# Designing a minibinder against a streptococcal NrdI-like protein

A threonine in a loop near the N-terminus of the target, a putative NrdI-like protein from Streptococcus, meets several helices of the starting 68-residue minibinder. Around it lie hydrophobic side chains and a few charged ones. All structures and binding effects described here are computed, not measured.

Target sequence: MKVVFHTLTGQTKRFIQKLDLPSEAIVELSPVGQSPLLSEPFILILPTYNDNFDFVEDFLVENQTFCRGIIGIGNRNFGTDFCREARELSQEYHLPLLYELEFNGTEADINTVKGILRNES

Starting binder sequence: GLSEERKVNLLQFMKILKKHSDVFKGVPDDISADDFLRMVLESEKMKKSFVMMSDGEYLKELEEELYN

Modelled complex:
């Protein structure tokens, strides 16, 4: 199982580092450069965005058959925008919204996501 | 200076800040990433709100990258 993510301010990346995964299991998306092509199952982990961020959708168009679900990371100060991109992509692509967490995650968040990665493998 | 990836990410974060914090409402929508970061670094009020909506490690990384 791979984890594919984007980080806006580094919070998502710091959370993923706490999962203690092998480096080959982790794929970072960038708004610049080429979208990767996956050939294995993955979970998509996204921060909160305010606007269209086309590169994530470009990635999903090519890779959605391997996506097992989406996890959102947000901040309570964002109000109704909390995890909006994760929620919208889940609905649009009919992918499970597996979990939502804040900032770089608590121990409970880490344990929950580790469990998700085992179960979706 | 800031990488292209950093500039794109910072401007997206600015849009979130402008929507969710009165401190940032007056920031021009067409400001460059470099100019936005300099504006934040020159204001204690903006720095505090920026850190509250993200973290101090992000702002520190941006400052170091801007001046190196």
């Amino acid at each position: 199982m791979k984890v594919v993510f984007h980080t806006l301010t580094g919070q998502t990346k710091r959370f993923i580092q706490k999962l203690d995964l092998p480096s080959e299991a982790i794929v970072e998306l960038s708004p610049v450069g080429q979208s990767p092509l996956l050939s294995e199952p993955f979970i998509l982990i996204l921060p909160t965005y305010n606007d269209n961020f086309d590169f994530v959708e470009d990635f999903l168009v090519e890779n959605q058959t391997f996506c097992r679900g989406i996890i959102g990371i947000g901040n309570r100060n964002f109000g109704t925008d909390f995890c909006r991109e994760a929620r919208e992509l889940s609905q649009e692509y009919h992918l499970p919204l597996l979990y939502e967490l804040e900032f770089n995650g608590t121990e409970a968040d880490i344990n929950t996501v580790k469990g998700i990665l085992r179960n979706e493998s | 200076g800031l990488s292209e990836e950093r500039k794109v990410n910072l401007l997206q974060f600015m849009k979130i800040l402008k929507k969710h914090s009165d401190v940032f409402k007056g920031v021009p929508d067409d400001i460059s990433a470099d100019d936005f970061l300099r504006m934040v670094l020159e204001s204690e009020k903006m720095k505090k709100s920026f850190v509250m909506m993200s973290d101090g490690e992000y702002l520190k990384e941006l400052e170091e990258e801007l001046y190196n």

That threonine is target T9. Binder helix 1 runs past target P31, L8, Y49 and F78, helix 3 lies against N77 and F78, and helix 4 faces T9 and R14. Each mutant is made from the best design so far and compared with it.

## L62F

Binder L62, in helix 4, has no steady contact with the target. Carrying L62F, the binder is predicted to bind worse than the starting design, which stays in place. The ring reaches target T9 and binder K19 gains a hydrogen bond to target Y49, but binder S54 loses its backbone hydrogen bond to target Q11. The ring may crowd a spot already occupied by binder Y58.

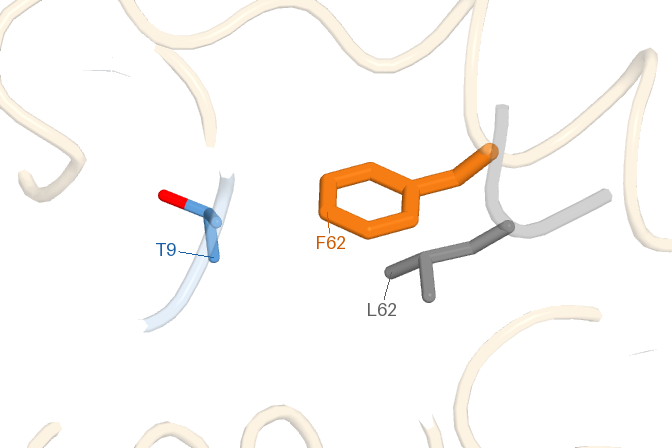
L62F beside target T9, with the old side chain in gray, the new one in orange and target residues in blue. Each close-up shows one of several predicted models, with close polar atoms joined by dashes; the discussion ignores those that don't recur across predictions.

## Q12M and Y58S

Binder Q12, in helix 1, lies against target L8 and F53, while Y58, in helix 4, rests on target T9. Should Q12M and Y58S be adopted, the target is expected to be held more tightly, and both are carried forward.

M12 extends the contact to target P31 and F55, a nonpolar patch that plausibly suits methionine better than glutamine. S58 hydrogen-bonds to target R14 and to the side chain and backbone of T9. Binder R6 also gains a bond to that backbone. Either replacement could account for the gain.

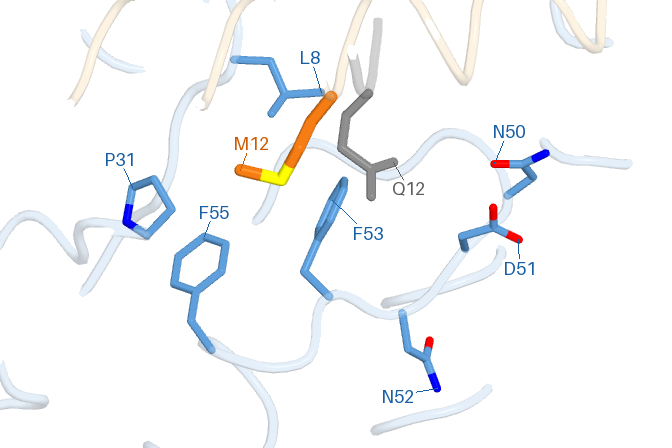
Q12M with target L8, P31, F53 and F55.

## E4Q and R6M

In binder helix 1, E4 only grazes target V32, and R6 hydrogen-bonds to the backbone of target T9. Should the binder carry E4Q and R6M, its predicted affinity holds about steady, and neither is kept. Q4 remains peripheral and M6 makes no lasting contact, while binder N9 gains a hydrogen bond to target H6. The arginine's bond appears dispensable in this setting.

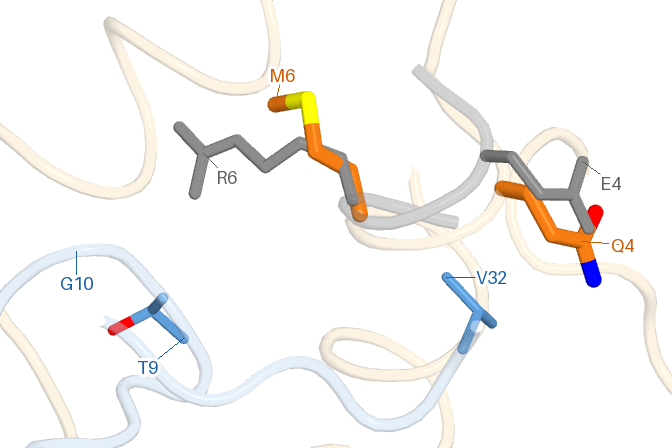
R6M and E4Q with target T9, G10 and V32.

## S54N

Binder S54, in helix 3, hydrogen-bonds to target T9 and, through a backbone bond, to Q11. The computed reading of S54N is probably no real difference in affinity, so serine stays. Asparagine preserves these bonds and adds another to Q11. An extra hydrogen bond may bring little when it merely replaces one with water.

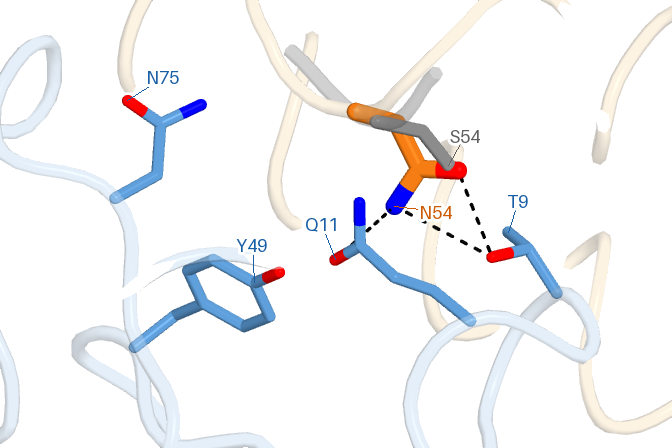
S54N with target T9 and Q11.

## I16L

Binder I16, in helix 1, sits among the target's aromatic Y49, F53 and F78. With I16L, the binder is predicted to bind far worse than the best design so far, and isoleucine stays.

Leucine keeps F78 but trades the other rings for target T48 and N50. Binder R6, M12 and F13 lose contacts with target T9, F55 and Y49 respectively, though M12 picks up Y49. The different branching may unsettle helix 1 in this particular design.

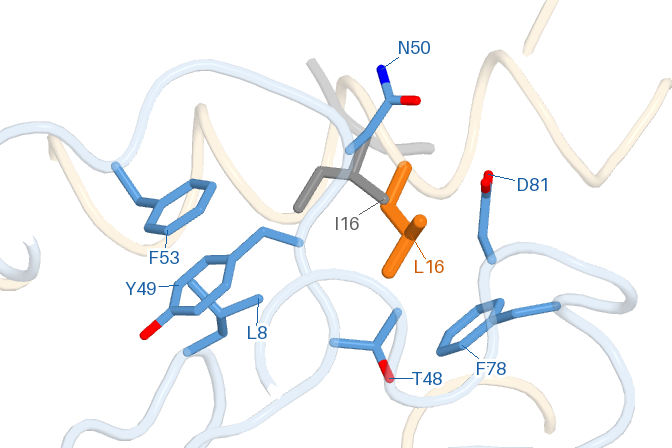
I16L with target T48, Y49, N50, F53 and F78.

## I16S

The same binder isoleucine, nestled against target Y49, F53 and F78, now becomes serine. If I16S is adopted, the modelled hold on the target is much weaker, so it is dropped. Serine hydrogen-bonds to the Y49 backbone but gives up the packing against the rings. A small polar group probably cannot make up for the buried hydrophobic surface.

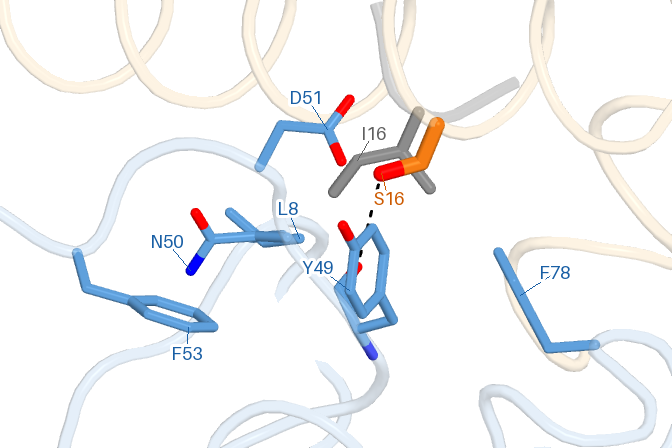
I16S with target Y49, F53 and F78.

## H20Y and S58D

Binder H20, in helix 1, touches target N50 and F78 and hydrogen-bonds to D81. Binder S58 bonds to target T9 and R14. Should the binder carry H20Y and S58D, its computed affinity falls sharply, and both are discarded.

Y20 still bonds to D81 and adds a bond to the F78 backbone. D58 has no steady contact despite the nearby arginine, and binder M12 leaves target F53 and F55. The loss of the serine's bonds is a plausible cause, but the pairing leaves this open.

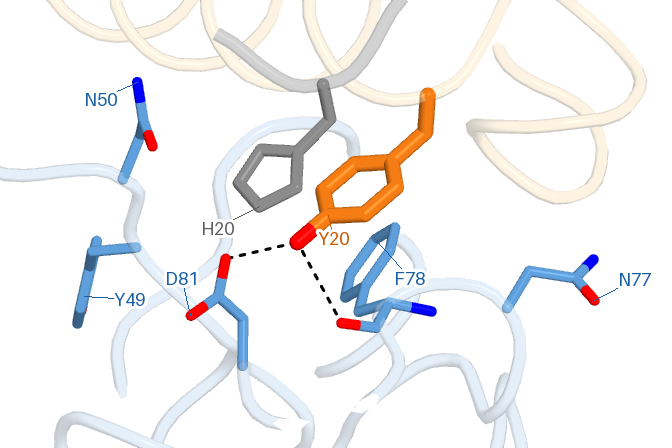
H20Y with target N50, F78 and D81.

## S58W

Here binder S58, with its hydrogen bonds to target T9 and R14, is replaced alone. The prediction for S58W is a large loss in affinity, and serine remains. Tryptophan leans on T9 without making those bonds, and binder E5, R6 and N9 lose contacts with target S30, T9 and P31 respectively. The position seems to suit a small hydroxyl that can tuck against the loop.

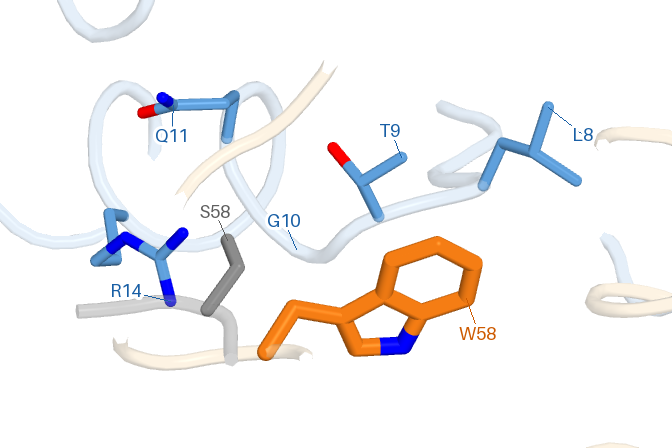
S58W with target T9, G10, Q11 and R14.

## V8A

Binder V8, in helix 1, covers target P31 and V32. Carrying V8A, the binder is expected to bind much worse than the best design so far, which keeps its valine.

Alanine reaches only P31. Farther away, binder S54 loses its bonds to target T9 and Q11, and binder D55 swaps its salt bridge with target R14 for contacts with Q11 and F103. Valine's bulk may help seat the whole binder.

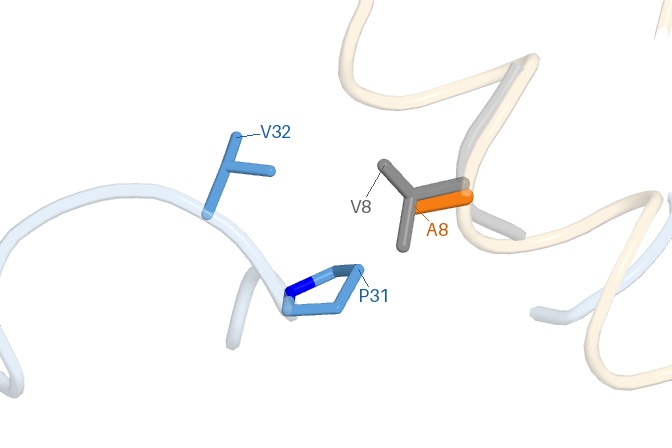
V8A with target P31 and V32.

## L62F revisited

Binder L62 still has no steady target contact, but the design now contains M12 and S58. Should L62F be adopted here, the target is predicted to be held more tightly, and F62 is carried forward.

The ring again lies on target T9. Binder S54 loses its hydrogen bond to T9, but this time keeps the backbone bond to Q11. Shrinking binder Y58 to serine may have made room for phenylalanine, which would explain the reversal.

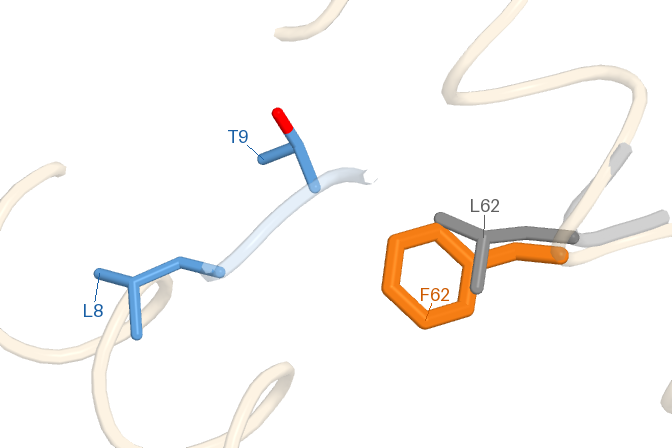
L62F with target L8 and T9.

## E61A

Binder E61, in helix 4, forms a salt bridge with target R14. With E61A, the binder's modelled affinity is about unchanged, so glutamate stays. Alanine makes no lasting contact, while binder K15 gains a salt bridge to target D51 and binder K19 switches from D51 to D81. The lost bridge may be worth little, or these changes may offset it.

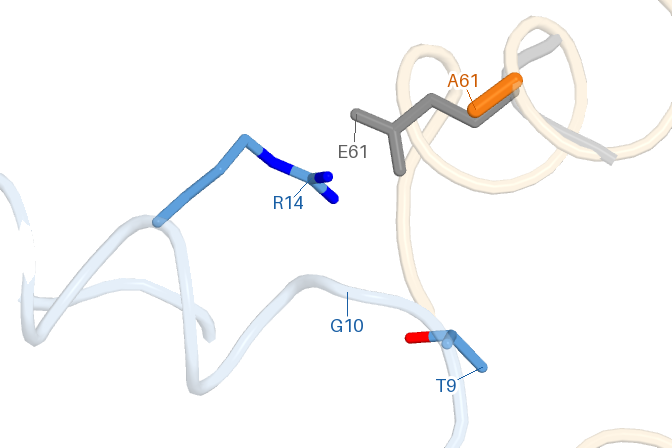
E61A with target T9, G10 and R14.

## R6D

In the current model, binder R6 only brushes target L8, T9 and G10. R6D is computed to cause a large loss in affinity and is not kept. Aspartate has no steady contact, and the contacts do not explain so large a drop. Since methionine is tolerated here alongside E4Q, a short acidic side chain near the loop's backbone carbonyls may be the problem.

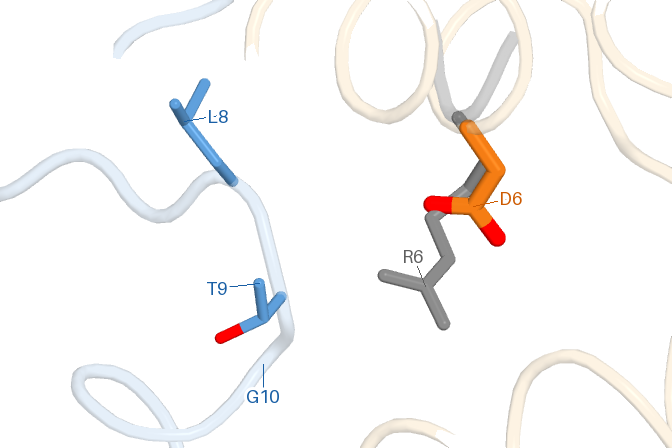
R6D with target L8, T9 and G10.

## F62E

Binder F62 rests its ring on target T9. Carrying F62E, the binder is predicted to bind far worse than the best design so far, so phenylalanine stays.

Glutamate scarcely reaches T9. Binder M52 and S54 lose backbone hydrogen bonds to target N77 and Q11 respectively, and binder D55 loses its bridge to target R14. Exchanging a nonpolar cover for a charge probably loosens this side of the interface.

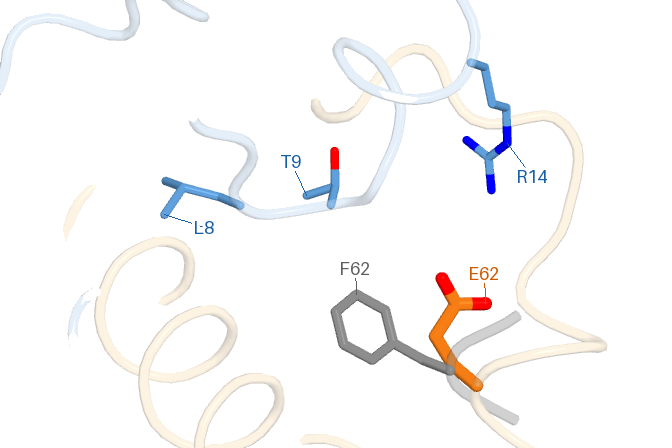
F62E with target L8, T9 and R14.

## E5V

Binder E5, in helix 1, touches target S30 and V32 and sits near the like-charged E28. Should E5V be adopted, the target is expected to be held about equally tightly, and E5 is retained. Valine removes the charge pairing and keeps only V32. The repulsion may be mild at this edge, or its relief may be balanced by the lost contact.

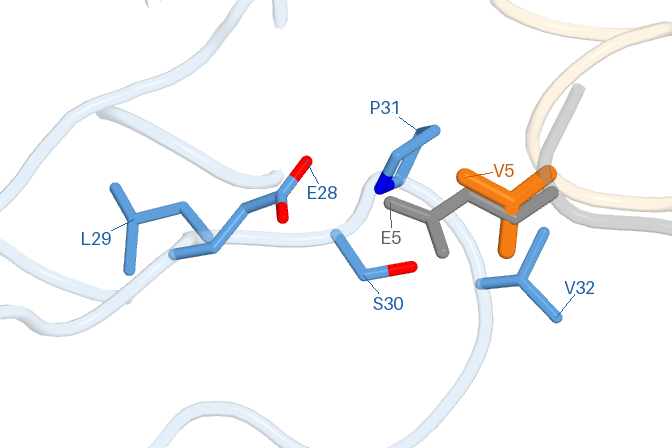
E5V with target E28, S30 and V32.

## R6M and E57A

Binder R6 skims the target loop from L8 to G10, and E57, in helix 4, lies against target R14. Should the binder carry R6M and E57A, its predicted affinity falls, and neither is adopted.

M6 makes no steady contact, and A57 still touches R14. The earlier tolerance of R6M points toward the loss of negative charge near R14, though that mutant had a different background and neither replacement is isolated.

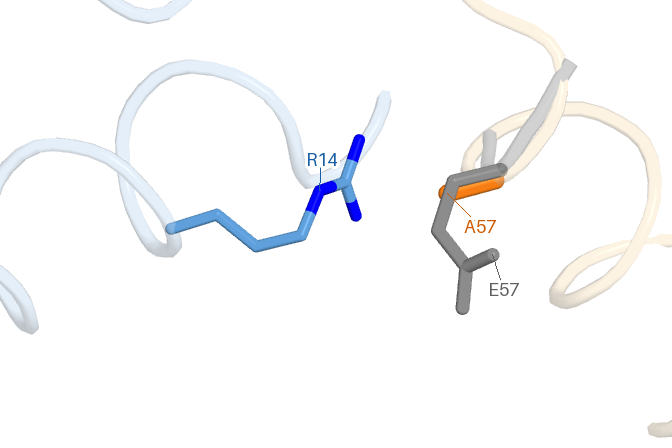
E57A beside target R14.

## I16L revisited

With F62 in the binder, I16 touches target Y49 and F78. The computed reading of I16L here is a gain in affinity, and L16 is carried forward.

Leucine again contacts target T48, N50 and F78. Binder K19 moves its salt bridge from target D51 to D81, and binder N9 bonds to target H6. The only sequence difference from the earlier I16L mutant is F62, which may seat the binder in a way that suits leucine. The local contacts are too similar to explain the reversal.

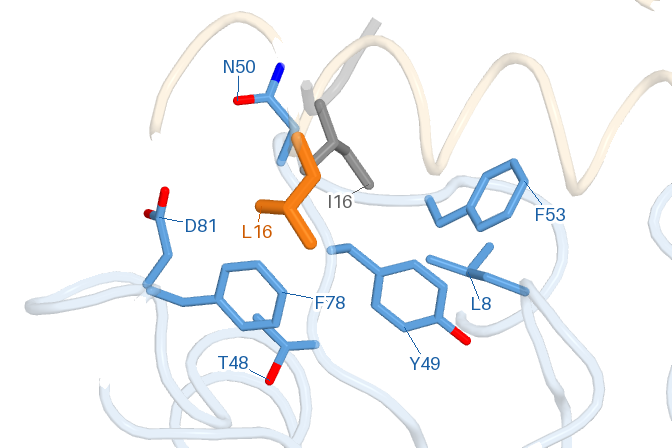
I16L with target T48, Y49, N50 and F78.

## E57L and F62L

In binder helix 4, E57 lies along target R14 and F62 covers target T9. With E57L and F62L, the binder is modelled to bind worse than the best design so far, and both are dropped. L57 still touches R14 but lacks a complementary charge, and L62 loses steady contact with T9. Both may contribute, in line with the other mutants at these positions.

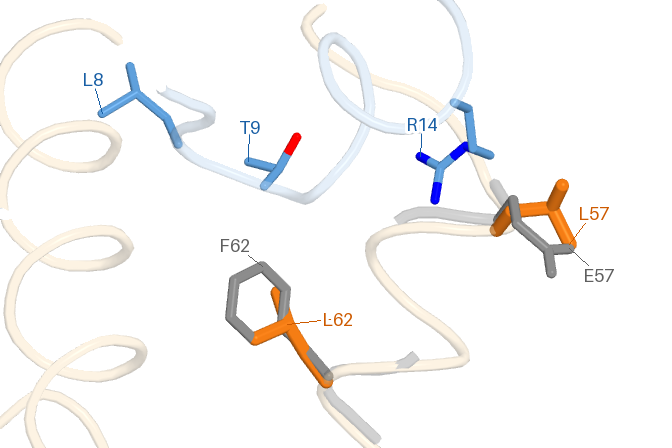
E57L and F62L with target L8, T9 and R14.

## M53F

Binder M53, in helix 3, lies against target N77 and F78 and has a backbone hydrogen bond to N75. If M53F is adopted, the predicted hold on the target is about the same, so methionine stays. The ring keeps N77 and F78, but the N75 bond disappears, as does the bond from binder S54 to target T9. Either large nonpolar side chain seems to serve here.

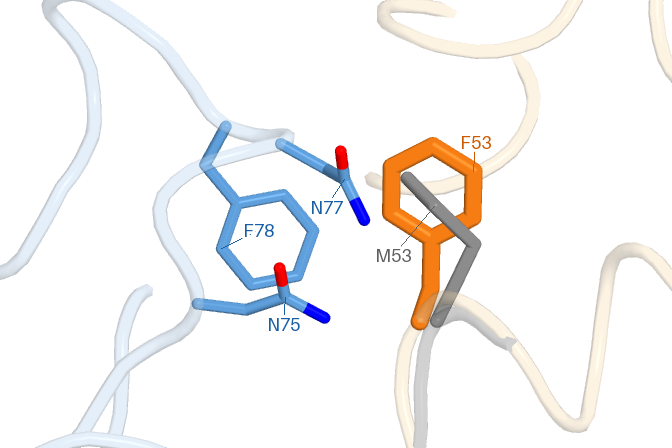
M53F with target N75, N77 and F78.

## The final design

The best design overall carries Q12M, I16L, Y58S and L62F. It is predicted to bind far better than the starting design, with a confidently modelled interface.

Final binder sequence: GLSEERKVNLLMFMKLLKKHSDVFKGVPDDISADDFLRMVLESEKMKKSFVMMSDGESLKEFEEELYN

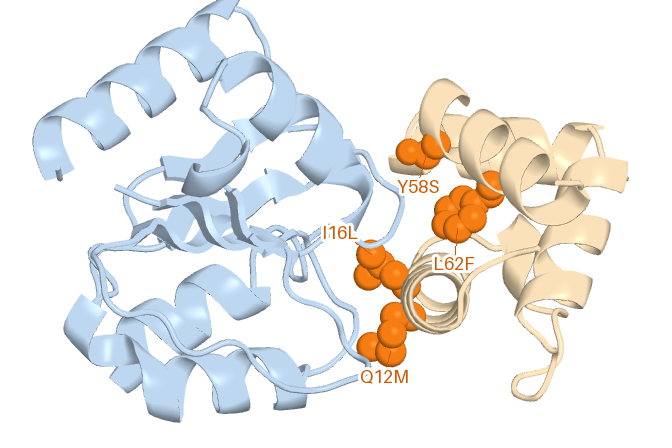
The final complex, with the target in pale blue, the binder in pale orange and side chains that differ from the start as orange spheres.

## What this target wants from a binder

Around target T9, the predictions favor a small hydrogen-bonding serine at binder position 58, with phenylalanine at 62 covering the threonine. Serine or asparagine at binder 54 links T9 and Q11. Near target R14, an acidic residue at binder 57 may help, although it is only ever replaced in pairs, while the salt bridge from binder 61 appears optional.

Along helix 1, the predictions favor hydrophobic side chains: valine at binder 8 against target P31, methionine at 12 against F53 (introduced together with S58), and a branched aliphatic residue at 16 against F78. Methionine or phenylalanine at binder 53 also meets F78. Binder K19 and H20 engage target D81, though their contributions are not isolated.

The predictions disfavor aspartate at binder 6, alanine at 8, serine at 16, tryptophan at 58 and glutamate at 62. They also depend on context: F62 is favored only once M12 and S58 are present, and L16 only once F62 has joined them.